Q: The target is a Fido domain-containing protein: MYAYLSEDTNFTKAEIRWAIDQCQRQGEPANAVLPFLEGWEYARQNFTEPNKKKMLGGLSDQISYLSMIVTDGRHLMSKPYRVTPVVFANGNVGTSPAHIPRTIYQLCQSGLFTEDIHAFLIEYLKIHPLEDGNGRVANILLNRQNVQAMNERTGFIYDNPKEEGWIDRAS
The starting design is an 82-residue minibinder: MEEEIFRILEEIRENPENAEVLFDELYQTLKKNRGEFSLEFVREAFSRLDEVEEELGITDEEVLQKFVNARFYLMYLERRLR

Computed backbone of the complex, before any changes:
């Protein structure tokens, strides 16, 4: 529901510009910006200290909920992952749909999310778990970890892992 | 106070060139009076805000920022009152 919203929710110009840019770079229409910003608010509120805000389940559940928000409900908590195979431009194949739930769970248990967000996201994009929105989810997670480390809401990393060849290097 | 919120929304329709200032006024007014609204009112304000956005077709980053802040505050109020 809107459990992730707070009375302090607001967005800076930097956040607005970042959201517009990321949606444009990924070929999304202008109306994708609001779901993207909802996802951003969810990520910055629910990936914080456990004792300050009750988190939904484990990391894999939080990422699935993020994907539901970012795609405006196209991905449901009951069916969060793609059911179609994917082949990347370099010819590599994304994780078989039957294996996605276990593989994402294992990734989320690895500790990489907190230890090395870049390595985490390379593996995430190799799995390519969603029908749509993998890039938006990845960029939100990247910047959530960056903003948390710097304790600032500026200096967003505009690099889209898909656009910068991360998938090619990770394959 | 509900009348003031609706007045601001109508003023945006009538004076779209002032939308940035008026959306910010809407946001600040909602925050200042956050305990004074019913769920029914919040849902109506939300609906009217979405209608205003559709009519304006907001593309300016400055206007969009203020619109988004007001919109997310209404979402928060709905959650609290639900």
């Amino acid at each position: 529901m809107y459990a992730y919203l707070s009375e302090d929710t607001n967005f800076t110009k930097a956040e607005i510009r970042w959201a517009i840019d990321q949606c444009q770079r990924q070929g999304e229409p202008a109306n994708a910006v609001l779901p993207f910003l909802e996802g951003w608010e969810y990520a910055r509120q629910n990936f914080t200290e456990p004792n300050k805000k009750k988190m939904l389940g484990g990391l894999s559940d939080q990422i699935s909920y993020l994907s539901m928000i970012v795609t405006d409900g196209r991905h449901l908590m009951s069916k969060p992952y793609r059911v179609t195979p994917v082949v990347f431009a370099n010819g590599n194949v994304g994780t078989s749909p039957a294996h996605i739930p276990r593989t994402i769970y294992q990734l989320c248990q690895s500790g990489l999310f907190t230890e090395d967000i870049h390595a985490f996201l390379i593996e995430y994009l190799k799995i390519h778990p969603l029908e749509d929105g993998n890039g938006r989810v990845a960029n939100i997670l990247l910047n959530r970890q960056n903003v948390q480390a710097m304790n600032e809401r500026t200096g967003f990393i505009y690099d889209n892992p898909k656009e910068e060849g991360w998938i090619d290097r990770a394959s | 106070m509900e009348e003031e919120i609706f007045r601001i929304l109508e003023e945006i329709r009538e004076n779209p060139e002032n939308a940035e200032v008026l959306f910010d006024e809407l946001y600040q007014t909602l925050k200042k009076n956050r305990g004074e609204f019913s769920l029914e009112f919040v849902r109506e304000a939300f609906s009217r805000l979405d209608e205003v956005e559709e009519e304006l077709g907001i593309t300016d980053e400055e206007v969009l920022q203020k619109f988004v802040n007001a919109r997310f505050y209404l979402m928060y109020l709905e959650r609290r009152l639900r």
Where do they meet?

A: The binder's fourth helix lies against a target loop running from Y4 to T12 and helical residues including K13, I16, R17, L34, L37 and E38. All structures and changes in binding described here are computed, not measured.

Q: What does mutating the binder with F72V do?

A: Predicted affinity decreases sharply. F72, on helix 4, sits among the target's L5, T9, F11, L37 and E38. Valine probably cannot fill this largely hydrophobic pocket, and the binder has no reliable placement.

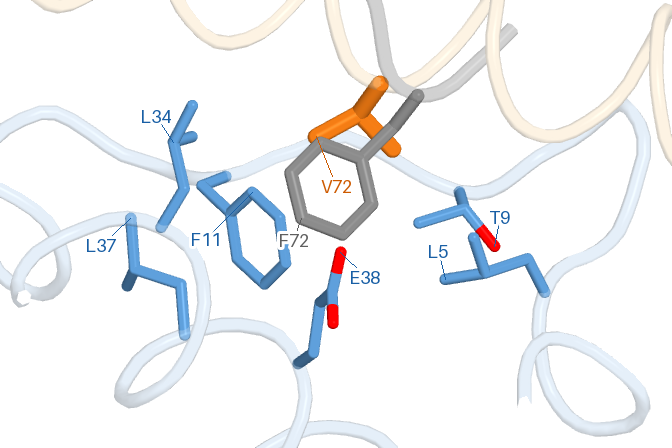
F72V near target L5, F11 and L37, with the old side chain gray, the new one orange and target residues blue. These views use one predicted model apiece and draw its polar contacts as dashes; the text counts only contacts that most of the models share.

Q: And F72R?

A: It comes out far behind in the prediction, with an uncertain pose. Arginine has length, but presumably pays for burying a charge where the ring sat.

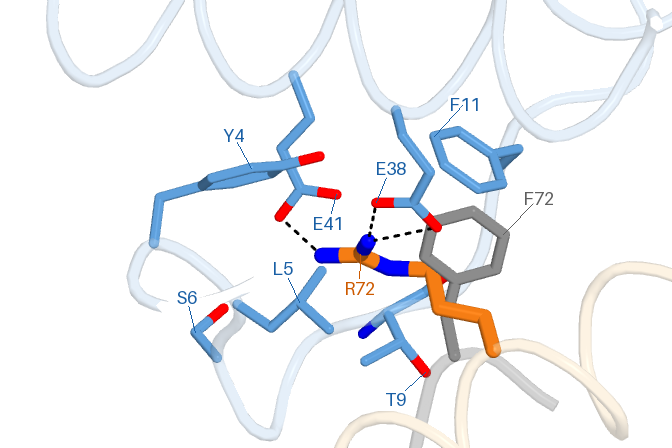
F72R with target L5, F11, E38 and E41.

Q: What about V68R?

A: This is predicted to destabilize the complex greatly. V68, a helical turn earlier, touches the target's F11, I16 and L37. No convincing pose emerges with arginine, which is likely too large and polar for that patch.

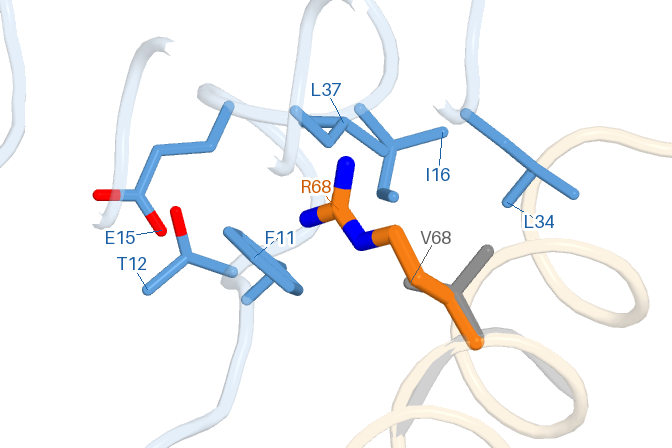
V68R overlaid on the starting pose, near target F11, I16 and L37.

Q: How does Y27R fare?

A: Predicted affinity increases. On helix 2, tyrosine only grazes the target's T9 and N10, whereas arginine hydrogen-bonds to the T9 backbone and rests against N10. A long, flexible donor seems to suit this loop. Binder N69 also gains a hydrogen bond to target N10, while binder E61 leaves target I20. This becomes the parent, the best design so far, on which further steps build.

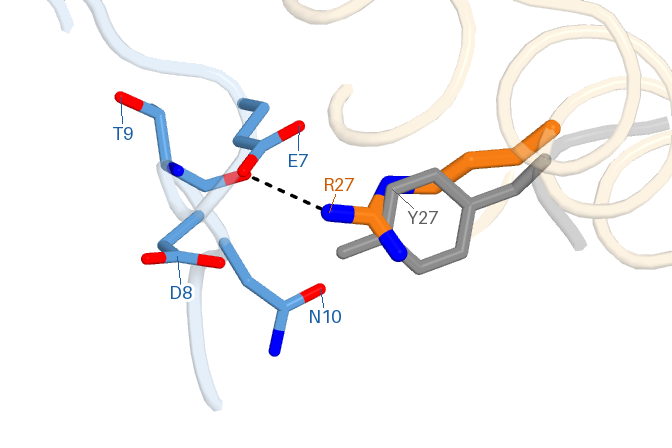
Y27R beside target E7, D8, T9 and N10.

Q: What happens with R79K?

A: Predicted affinity is essentially unchanged, so the parent stays. Near the end of helix 4, R79 brushes the target's Y4 and L5. Lysine contacts target Y2 and A3 and hydrogen-bonds to the A3 and L5 backbones, while binder F67 loses target L34. The new contacts bring no evident net benefit.

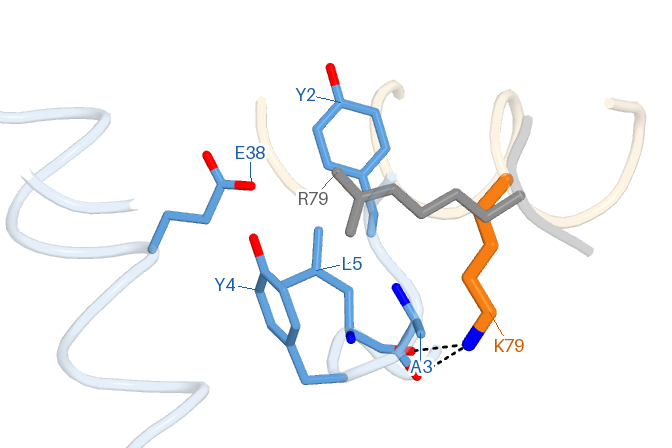
R79K with target Y2, A3, Y4 and L5.

Q: And R71H together with F72L?

A: The pair falls far behind in the prediction. Histidine keeps arginine's contact with target L34. Leucine touches target F11, L34 and L37 but gives up L5, T9 and E38, and other contacts rearrange. The earlier F72 mutations point to the missing ring, though this step cannot separate the two changes.

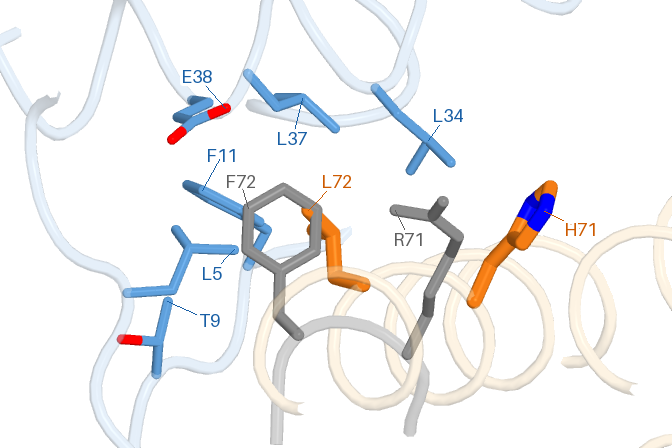
R71H and F72L among target L5, F11, L34 and L37.

Q: What about E62Y with N69H?

A: Predicted affinity decreases. Early in helix 4, tyrosine still touches target K13 but loses glutamate's salt bridge to it. Histidine preserves asparagine's hydrogen bonds to target N10 and the F11 backbone. Binder Q65 also loses target T12 and K13. The missing charge is a plausible cause, but neither mutation is isolated.

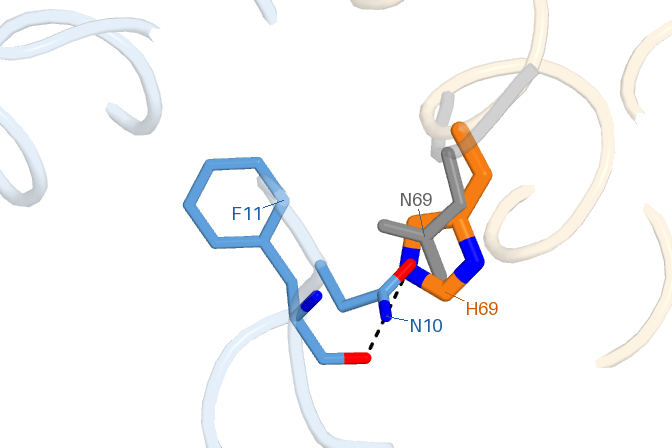
N69H beside target N10 and F11.

Q: How do F67L and N69Q do together?

A: They are predicted to destabilize the complex severely. In the parent, F67 touches target L34 and N69 bonds to the target loop. The variant cannot be placed reliably, and either mutation could be responsible.

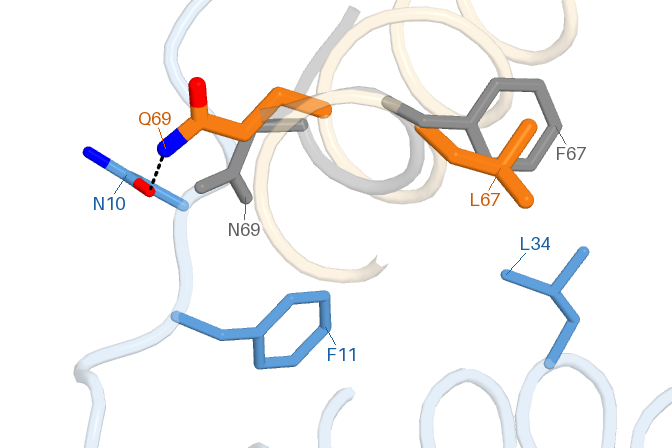
F67L and N69Q with target N10, F11 and L34.

Q: And E62D with F67P?

A: Predicted affinity decreases steeply. With no dependable pose, the old contacts with target K13 and L34 cannot be traced. Proline lacks the backbone hydrogen a helix needs and may disrupt helix 4, though that is an inference from a paired change.

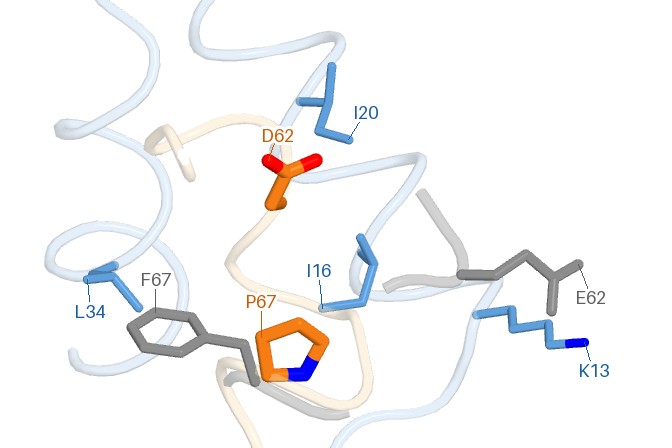
E62D and F67P overlaid on the parent's pose, near target K13 and L34.

Q: What does Y73N do?

A: It comes out about level in the prediction and is not kept. Tyrosine lies against target E7, which asparagine scarcely reaches, while binder R34 adds contact there. This ring appears dispensable.

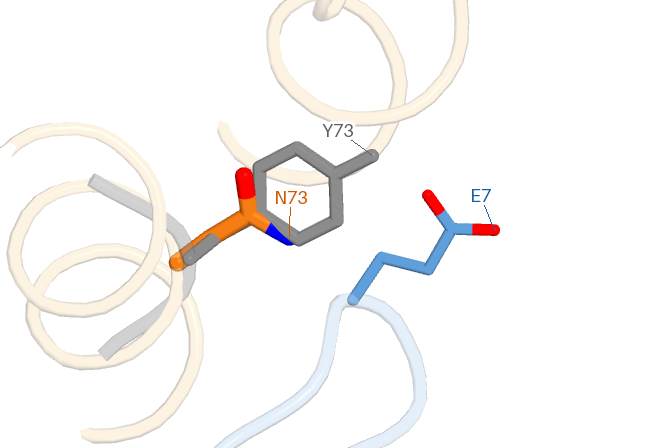
Y73N beside target E7.

Q: What about N69V?

A: The prediction puts it far behind, without a settled pose. Valine's side chain cannot replace asparagine's hydrogen bonds to target N10 and the F11 backbone, which probably help anchor the helix.

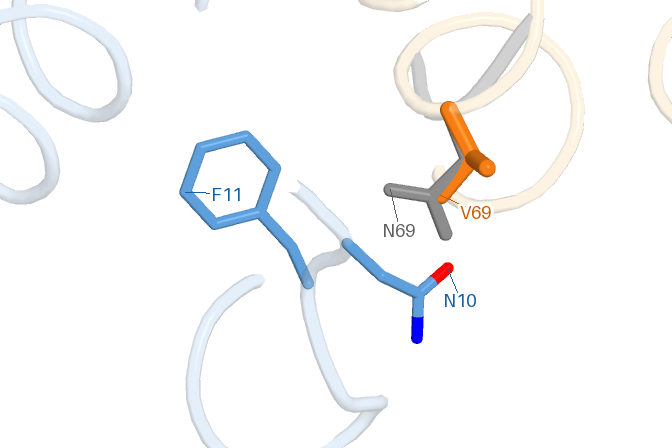
N69V overlaid on the parent's pose, beside target N10 and F11.

Q: And Y76F?

A: Predicted affinity holds roughly steady, and the parent stays. Tyrosine, late in helix 4, lies along target S6 and E7; phenylalanine covers both and L5, although binder F67 and V68 shed some contact. The hydroxyl seems to add little.

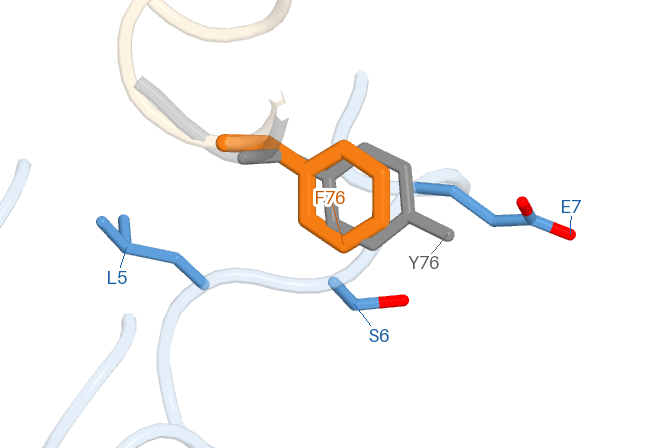
Y76F along target L5, S6 and E7.

Q: How does F67Y fare?

A: It is predicted to stabilize the complex and becomes the parent, carrying Y27R along. Phenylalanine touches target L34, yet tyrosine has no consistent partner on the target, and binder V68 loses target L37. The contacts do not explain this gain.

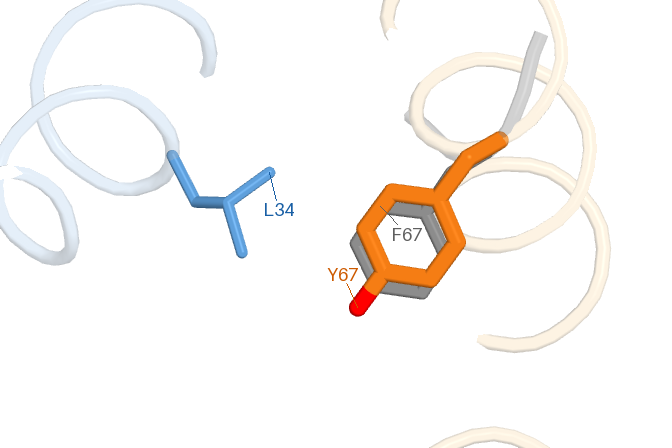
F67Y near target L34.

Q: What happens with N69F?

A: There is a large decrease in predicted affinity, and the pose becomes uncertain. The ring cannot supply asparagine's hydrogen bonds to target N10 and F11, and may crowd the loop.

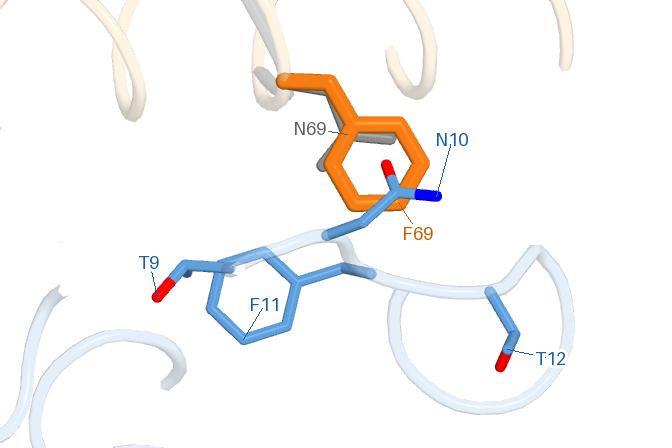
N69F overlaid on the parent's pose, near target T9, N10, F11 and T12.

Q: And N69Q alone?

A: It comes out far behind in the prediction, with no trustworthy placement. Glutamine keeps the amide but adds a carbon, suggesting that bonding to target N10 and F11 depends on reach as well as chemistry. This mutation could therefore account for the earlier result with F67L.

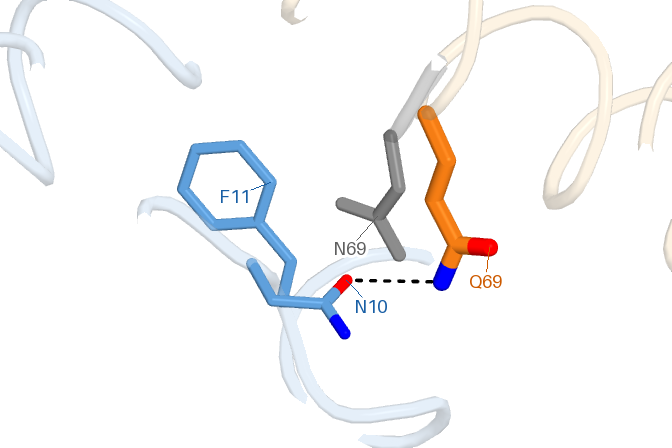
N69Q beside target N10 and F11.

Q: What about Y76E?

A: It is predicted to destabilize the complex strongly, leaving no clear pose. Glutamate removes the ring lying along target L5, S6 and E7, and may be repelled by E7. Since phenylalanine is tolerated, a broad, uncharged surface probably matters here.

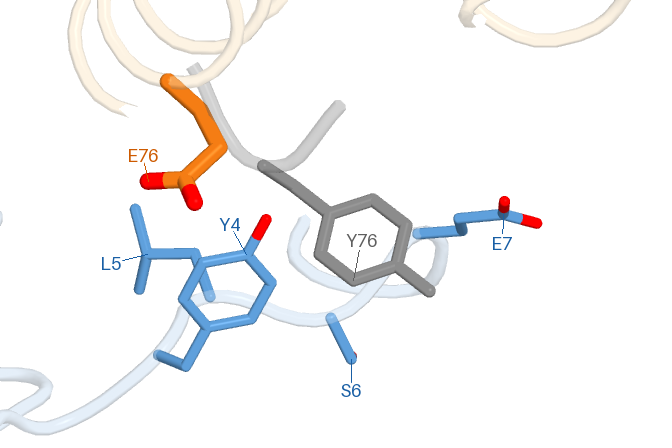
Y76E with target Y4, L5, S6 and E7.

Q: What does R71I do?

A: The prediction is about even, so the parent stays. Isoleucine touches target L34 as arginine does, while binder N69 loses its hydrogen bond to target N10. Position 71 apparently does not need a positive charge.

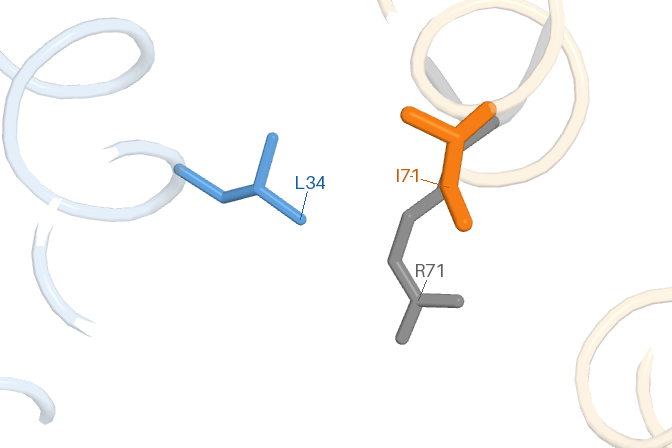
R71I beside target L34.

Q: And E62D with R71H?

A: This step comes out ahead in the prediction, and both mutations are kept. Aspartate retains the salt bridge to target K13 without glutamate's additional packing, and histidine still meets target L34. Binder N69 loses its hydrogen bond to target N10. These contacts do not account for the gain, and neither mutation can take sole credit. The result does suggest that F72L and F67P drove the losses in their earlier pairings.

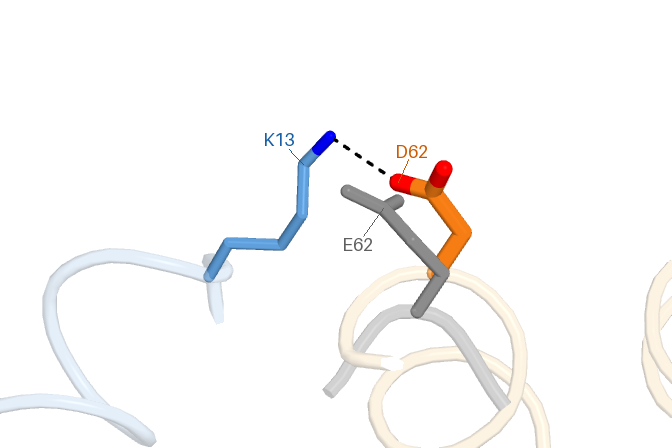
E62D beside target K13.

Q: Which design is best overall?

A: The one carrying Y27R, E62D, F67Y and R71H, which comes out far ahead of the start in the prediction and has a confidently modelled interface.
Its sequence is: MEEEIFRILEEIRENPENAEVLFDELRQTLKKNRGEFSLEFVREAFSRLDEVEEELGITDEDVLQKYVNAHFYLMYLERRLR

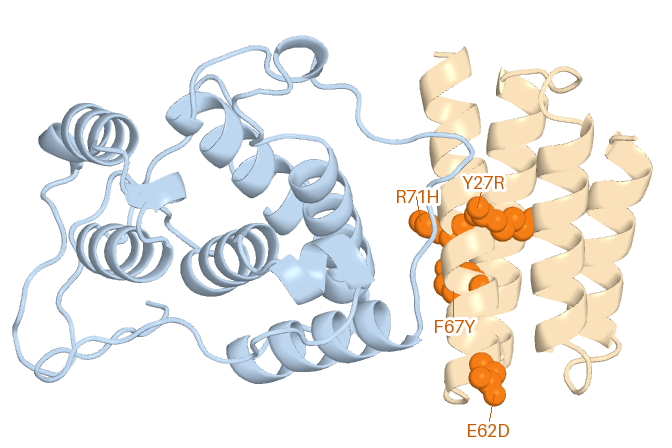
The final complex, with the target pale blue, the binder pale orange and side chains that differ from the start as orange spheres.

Q: What does this target want from a binder?

A: The predictions favor a helix presenting F72 to the pocket around target L5, F11 and L37, a compact hydrophobic residue at 68 against target I16, asparagine at 69 for the target's F11 backbone, and an aromatic ring at 76 along target L5 to E7.

Around that core, they favor arginine at binder position 27 to reach the target's T9 backbone and an acidic residue at 62 facing target K13. Binder D62 paired with H71 does well, as does Y67, for reasons the contacts leave open. Binder positions 71, 73 and 79 each tolerate a substitution.

The predictions argue against shrinking F72, placing charges like those tried at 68, 72 or 76, or replacing N69, even with glutamine. Proline within the binding helix is probably also best avoided.